User: The site on HypA, a hydrogenase maturation factor from Cyanophyceae, sets nonpolar side chains among charged ones, across a helix and a neighbouring strand. How can a nanobody cover the greasy parts while satisfying the polar groups around them?

Target: MHEVDMTRCLLQALEDWRTQHPMQPRVGTVHLLVGAFTCVEPSQLRLSFAAAVEDTWLAGARLSIVSVPLVGECRVCGNSYRPDPACGYASPCCGHPLETILSGRELKIQRIDYSQPQTCGPPVQSNPCR

Starting nanobody: EVQLVESGGGVVQPGGSLRLSCAASGFTESSYDSHWYRQAAGIERELIASISSGGSTNYVDSVKGRFTISRDNSENTMYLQMNSLRAEDTGLYYCASDVRYGSRNILPVMYWGQGTLVTVSS

The two are predicted to dock like this:
């Protein structure tokens, strides 16, 4: 909806996540996956988030947004394709309408990274490299 | 606390099969989507398969027809059956789940396992 309303939902999700972590680690970066088909504007969301976390337990936290492209699957031929609004989102193979969305509707917290001054304790498990 | 633990990785010859498992514990919600990701050396972690809470599955083109994701809700375990393995399938395999908390199910939080290594050597 509006980026201010999305920011409130994000803060509530982080608060709910916090209750699962009794050590209460200091959050450095929140990584969001945001699909291209969600109508969320990343720069506006970053600004709204930055303002909202001041004077909270999330002070200093940053928002990293990865935009996920809209990808559909053609029901007839099974191939993936990038739906084009200029073509009514239809499959280029056969003209069939978009029915199966493989990506582009994501709206989720992919990973939470802790701040560097954190002492001992594991972060939320999300490290892509080991 | 939510925990995901992968198992079933190992060394296998090209053309072989492996079955990966992802045991989940600590979930307070009954509705969640689950995924398999893989990461080859020097490459970003990539999504390869997903299963929704309702059982719908999706795969990237590179694994379609060879890999099958499934879930046993009575055991809180997700599986990835990998057939016709190729050298390019070598990597660390991670399971992940999107957890939706009751009144806040619009924005789920992903939880990740630590990974299990699959090596396809010729």
């Amino acid at each position: 909806m509006h980026e201010v309303d999305m920011t409130r939902c994000l803060l509530q999700a982080l608060e709910d996540w916090r209750t699962q972590h009794p050590m209460q680690p200091r959050v450095g970066t929140v990584h969001l996956l945001v699909g291209a088909f969600t109508c969320v504007e990343p720069s506006q969301l970053r600004l709204s988030f930055a303002a909202a976390v001041e004077d909270t337990w999330l002070a200093g936290a940053r928002l990293s947004i990865v935009s996920v492209p809209l990808v559909g699957e053609c029901r007839v031929c099974g191939n993936s394709y990038r739906p084009d609004p200029a073509c009514g989102y239809a499959s280029p193979c056969c003209g069939h309408p978009l029915e199966t969305i493989l990506s582009g509707r994501e709206l989720k917290i992919q990973r939470i990274d802790y701040s560097q001054p954190q002492t001992c304790g594991p972060p939320v498990q999300s490290n892509p490299c080991r | 606390e939510v925990q995901l633990v992968e198992s079933g990785g190992g060394v296998v010859q090209p053309g072989g099969s492996l079955r990966l498992s992802c045991a989940a514990s600590g979930f307070t919600e009954s509705s969640y989507d689950s995924h398999w990701y893989r990461q080859a050396a020097g490459i970003e972690r990539e999504l390869i398969a997903s299963i929704s809470s309702g059982g719908s599955t999706n795969y990237v083109d590179s694994v379609k027809g060879r890999f099958t994701i499934s879930r046993d809700n009575s055991e809180n375990t997700m599986y990835l059956q990998m057939n016709s393995l190729r050298a390019e399938d070598t990597g660390l395999y991670y399971c992940a789940s999107d957890v939706r908390y009751g009144s806040r199910n619009i924005l789920p939080v992903m939880y990740w396992g630590q990974g299990t290594l699959v090596t396809v050597s010729s």

Reply: At the start, CDR3 runs along the target strand and reaches the helix, while framework residues add polar contacts. All structures and effects described here come from computation, with no experimental measurement. Each variant is compared with the parent sequence, the best design so far. Numbering is sequential along each chain rather than by an antibody scheme, and residues are the binder's unless marked as the target's.

User: What does M110L do in CDR3?

Reply: M110L ranks far lower. M110 lies against target K108 and Q110 and shares a backbone hydrogen bond with target I109. With leucine, no reliable binding mode emerges, so its branched shape may fit less well than flexible methionine.

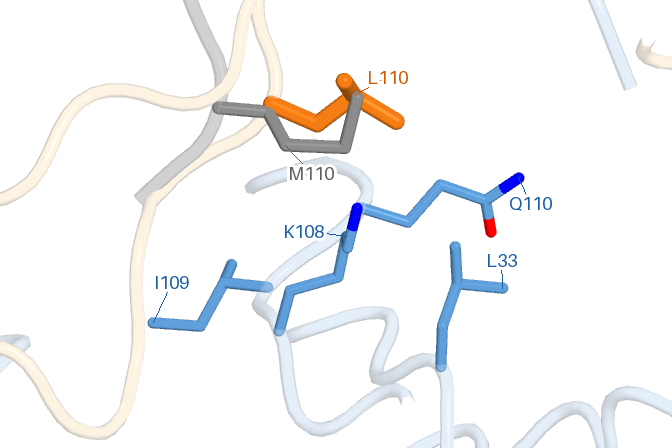
M110L beside target K108, I109 and Q110, with the old side chain gray, the new one orange and target residues blue. In every panel, a dashed line is a polar contact in that particular model; the discussion ignores those that don't recur across predictions.

User: And N105S with L107I, in the same loop?

Reply: This pair is predicted to strengthen binding, and both enter the parent sequence. N105 has no lasting contact, whereas S105 touches target A13 and hydrogen-bonds to target D16. I107 stays between helix and strand, exchanging target A13 for C9. A small hydroxyl beside an acid and a reshaped hydrophobe could each help.

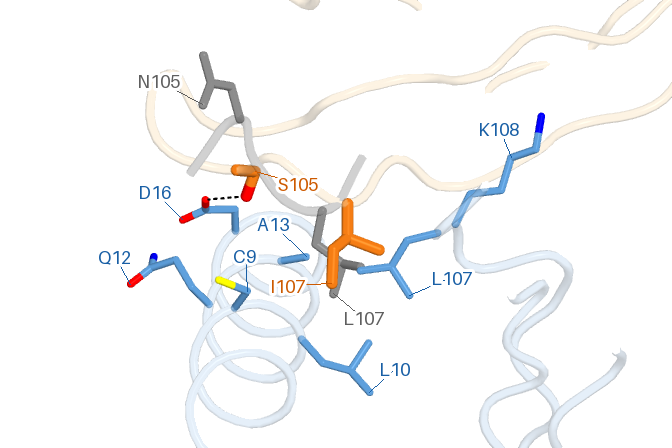
N105S and L107I among target C9, L10, A13, D16 and L107.

User: What about P108D with M110W?

Reply: The variant underperforms badly in silico. P108, like M110, rests on target K108 and pairs with the backbone of target I109. The new complex cannot be modelled with confidence, and either the added charge or the bulky indole could be responsible.

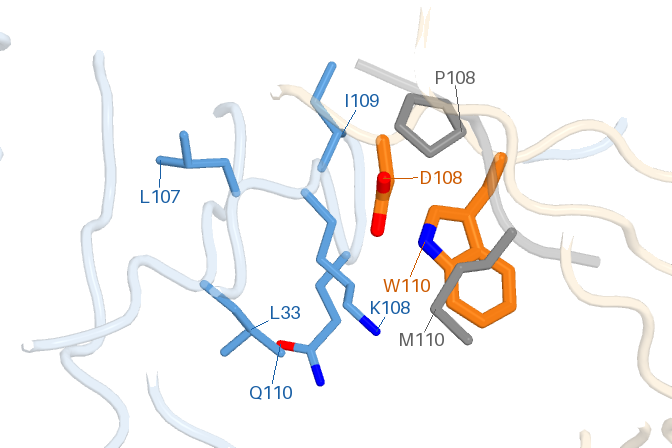
P108D and M110W along target L107, K108, I109 and Q110.

User: How does M110D fare alone?

Reply: M110D is expected to reduce affinity. Aspartate keeps methionine's contacts and adds a salt bridge to target K108, while V109 gains target I112. However, D98 stops packing against that lysine, and framework D61 and K64 lose their links to the target's S80 backbone and E73. The new ion pair apparently does not repay those losses.

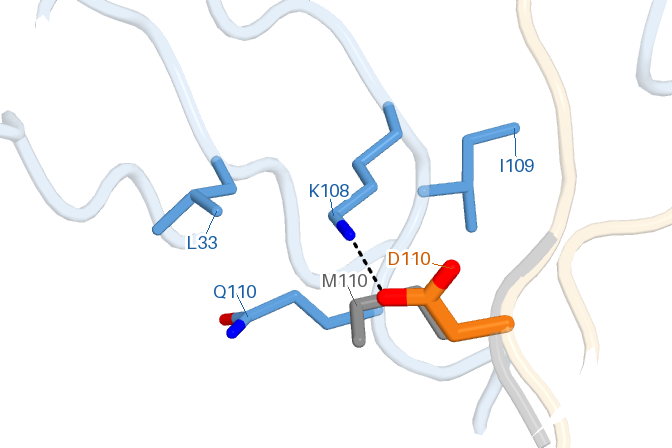
M110D near target L33, K108 and Q110.

User: What happens with G102S and M110Q?

Reply: They rank about level with the parent sequence, which is retained. G102 only grazes target D16, while S102 hydrogen-bonds to it. Glutamine, neutral and similar in length to methionine, preserves the strand contacts, but the same D61 and K64 links disappear. Gains and losses may cancel.

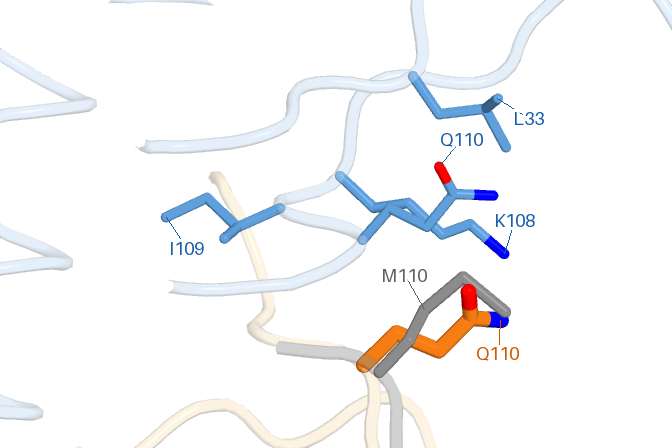
M110Q beside target K108, I109 and Q110.

User: And M110Q paired with Y101R?

Reply: That combination is predicted to weaken binding sharply. Y101 in CDR3 covers target D16, W17, Q20 and H21, and the variant has no dependable placement. Since M110Q is tolerated alongside G102S, suspicion falls on putting a charge where the ring lies, although Y101R is not tested alone.

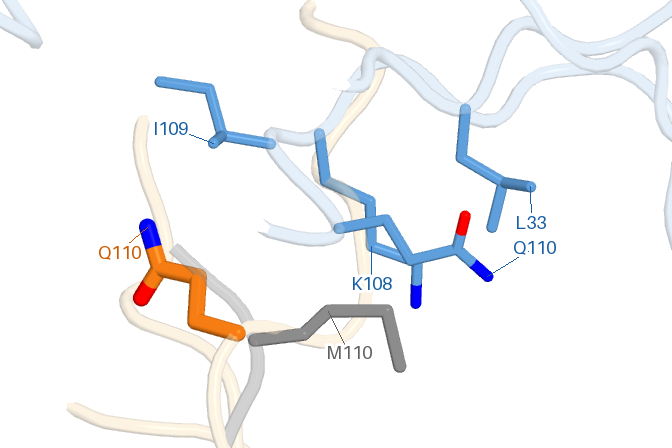
M110Q near target K108 and Q110, with the variant overlaid on the parent's pose.

User: What about G102R with M110L?

Reply: It ranks far lower, and its position on the target is uncertain. Arginine adds bulk near target D16, but leucine at 110 does similar damage by itself, so little can be inferred about G102R.

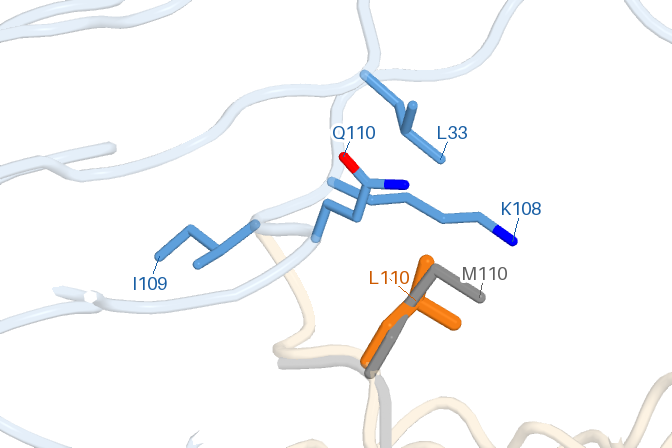
M110L with target L33, K108, I109 and Q110.

User: How do D98L and S105G compare?

Reply: Together they are expected to reduce affinity greatly. Leucine cannot form the salt bridge from D98, in CDR3, to target K108, and glycine lacks the hydroxyl that S105 offers target D16. Either loss could matter, and there is no trustworthy structure to consult.

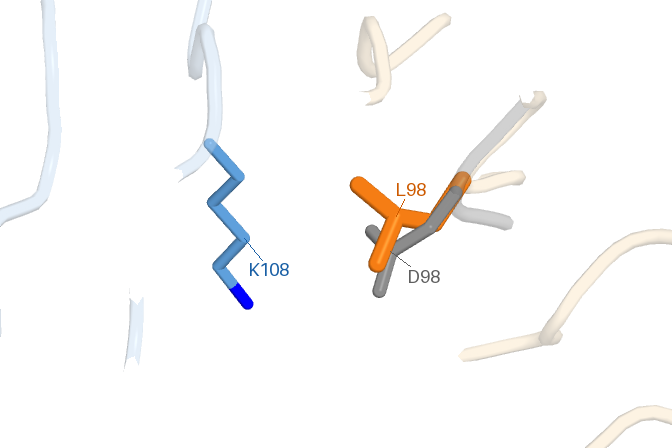
D98L beside target K108.

User: What do S105Y and I107Y do?

Reply: They underperform severely in silico. S105 sits close against the helix, and I107 nestles among target C9, L10, L107, K108 and I109. Large rings may not fit there, though no convincing complex is available to show it.

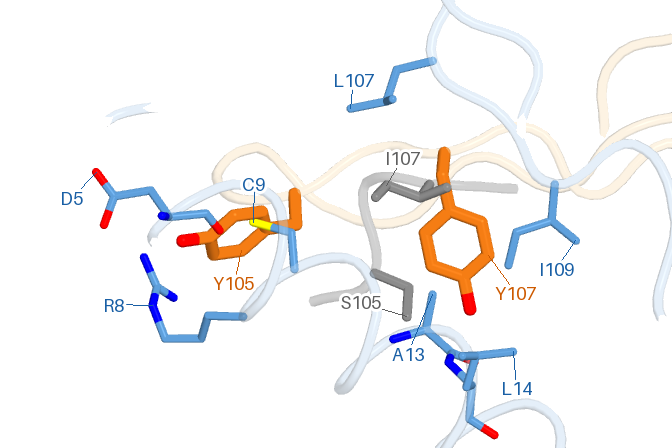
S105Y and I107Y near target C9, A13 and I109, with the variant overlaid on the parent's pose.

User: What if I107L restores the original leucine?

Reply: I107L ranks lower. Leucine reaches target M6 but gives up target K108 and I109, and D61 loses its bond to the target S80 backbone. This single replacement shows a preference for isoleucine, perhaps because branching near the backbone keeps it against the strand.

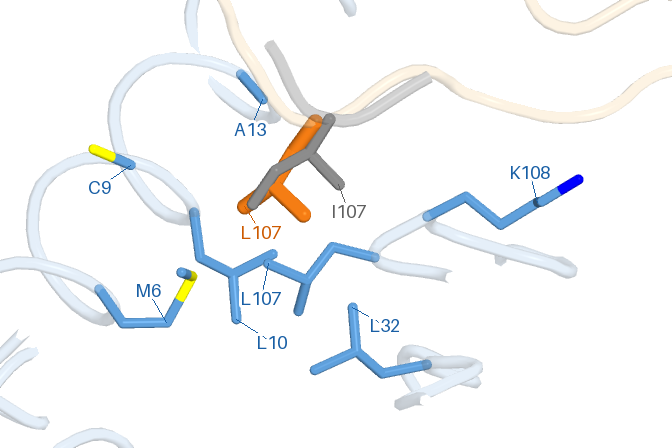
I107L among target M6, C9, L10, L107 and K108.

User: And S105F with P108Y?

Reply: These are predicted to weaken binding substantially. F105 leaves target A13 and D16 for M1, D5 and C9, while Y108 adds a backbone bond to target L107. The nanobody shifts, Y111 takes over target W17 from Y101, and D61 and K64 lose contacts. Extra strand pairing seems not to compensate for the displacement.

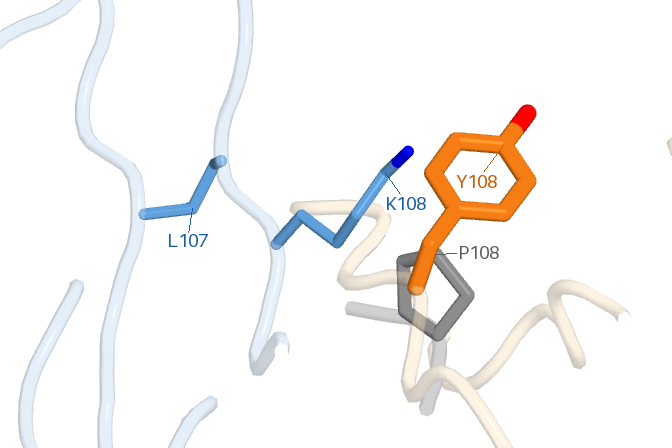
P108Y beside target L107 and K108.

User: What about M110R alone?

Reply: M110R ranks far lower. No credible arrangement replaces methionine's packing against target K108 and Q110. Repulsion between arginine and that lysine is a plausible contributor.

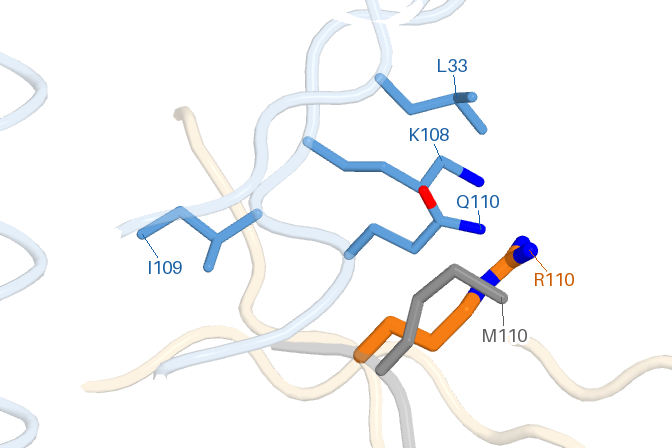
M110R near target K108, I109 and Q110.

User: How do Y101L and G102S fare?

Reply: They outperform the parent sequence in silico, and both are carried forward. L101 gives up target H21 but still covers D16 and W17, and its backbone hydrogen-bonds to target Q20. S102 bonds to target D16, which also gains a salt bridge from R104. The smaller hydrophobe may let the loop gather around this acid, but neither replacement can take sole credit.

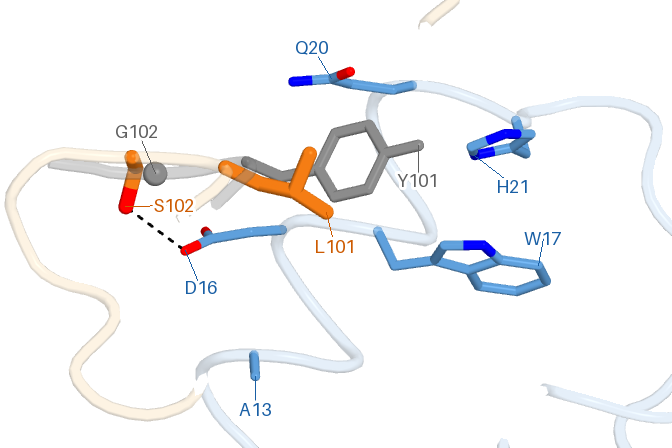
Y101L and G102S against target D16, W17, Q20 and H21.

User: What does E29L do in CDR1?

Reply: E29L is expected to enhance affinity and joins the parent sequence. Neither glutamate nor leucine touches the target consistently, so the contacts do not explain the gain.

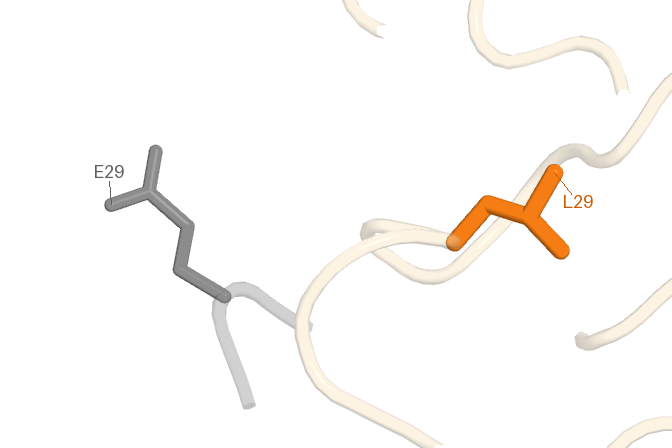
E29L, with the old binder overlaid on the new pose and no target residue near enough to draw.

User: And S102K with S105R?

Reply: Predicted binding is essentially unchanged, so the serines stay. Their hydrogen bonds to target D16 give way to packing by K102 and a salt bridge from R105, which also touches target Q12. Meanwhile L101 loses target W17, possibly offsetting the charge attraction.

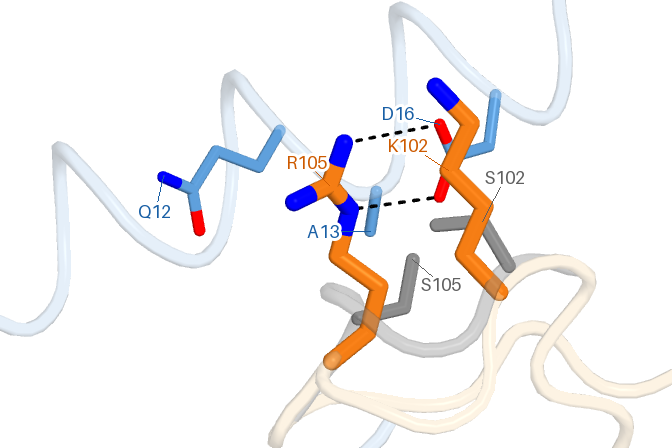
S102K and S105R beside target Q12, A13 and D16.

User: What about N58S, in CDR2, with P108I?

Reply: The variant ranks far lower. S58 loses a marginal contact with target L102, and I108 adds a backbone bond to target L107. The binder moves and picks up contacts with target M1, A13 and W17, but S102 and S105 release target D16 and I107 leaves target L107. The P108Y variant also shifts, suggesting that proline, rigid and without a backbone NH, helps set the loop's position.

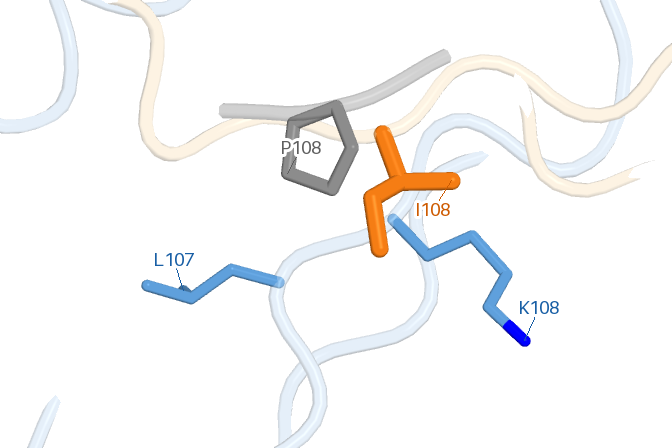
P108I next to target L107 and K108.

User: How does Y111N compare?

Reply: Y111N ranks about the same and is not adopted. This CDR3 tyrosine only brushes target W17, Q20 and H21, and asparagine makes no persistent contact, so the ring appears dispensable.

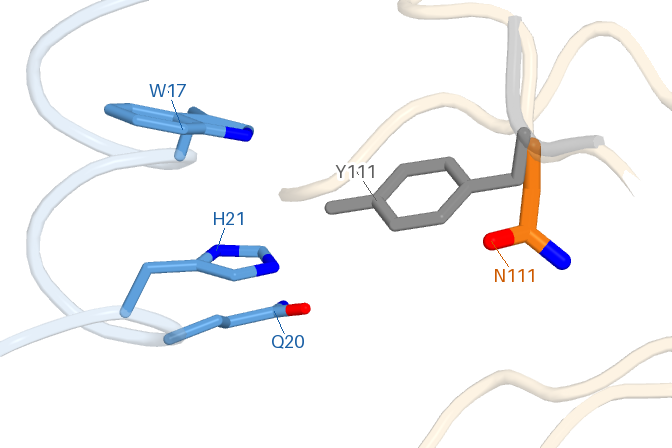
Y111N near target W17, Q20 and H21.

User: And D98Y with S105Y?

Reply: They are predicted to weaken binding greatly. Y98 lies against target K108 and Q110 without the salt bridge, and Y105 against target Q12 and D16 without the hydrogen bond. L101 also loses target W17, and M110 loses target K108. Aromatic packing seems a poor substitute for polar partners at these charges.

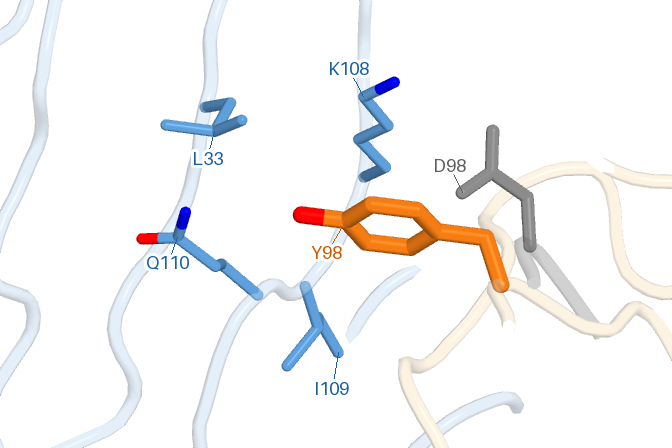
D98Y beside target K108 and Q110.

User: Which design is best overall, and what does this target want?

Reply: The best carries E29L, Y101L, G102S, N105S and L107I. It ranks far higher than the start, with a confidently predicted interface.

Final sequence: EVQLVESGGGVVQPGGSLRLSCAASGFTLSSYDSHWYRQAAGIERELIASISSGGSTNYVDSVKGRFTISRDNSENTMYLQMNSLRAEDTGLYYCASDVRLSSRSIIPVMYWGQGTLVTVSS

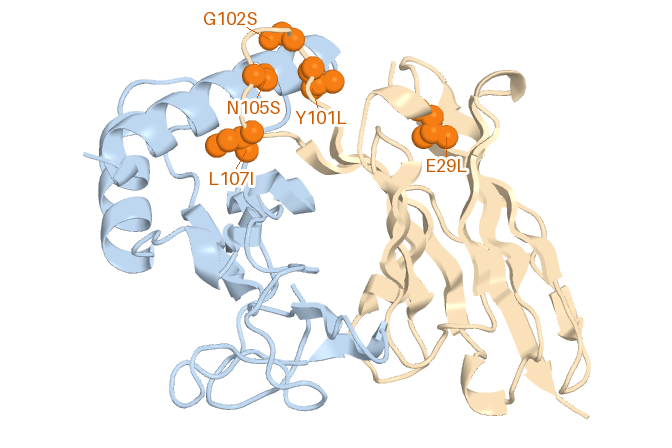
The whole final complex, with the target pale blue, the binder pale orange and side chains that differ from the start as orange spheres.

The predictions favor a binder that pairs with the target strand, through P108 and M110 to the backbone of target I109 and through W112 to that of target Q110. Nonpolar side chains complete the fit: isoleucine at 107 between helix and strand, I106 on target C9, V109 on target I109, and L101 on target W17.

They also favor polar partners for the target's charges. D98 and H35 serve target K108, and serines at 102 and 105 serve target D16, where a lysine and arginine pair does about as well. Framework K64 and D61 hold target E73 and S80. Leucine is preferred at 29 for reasons the contacts leave open.

Position 110 is best left as methionine, with glutamine tolerated alongside G102S, and leucine, aspartate and arginine each disfavored. On the less direct evidence of paired replacements, the predictions also argue against losing D98 or P108, placing arginine at 101, or putting aromatic rings at 105 and 107.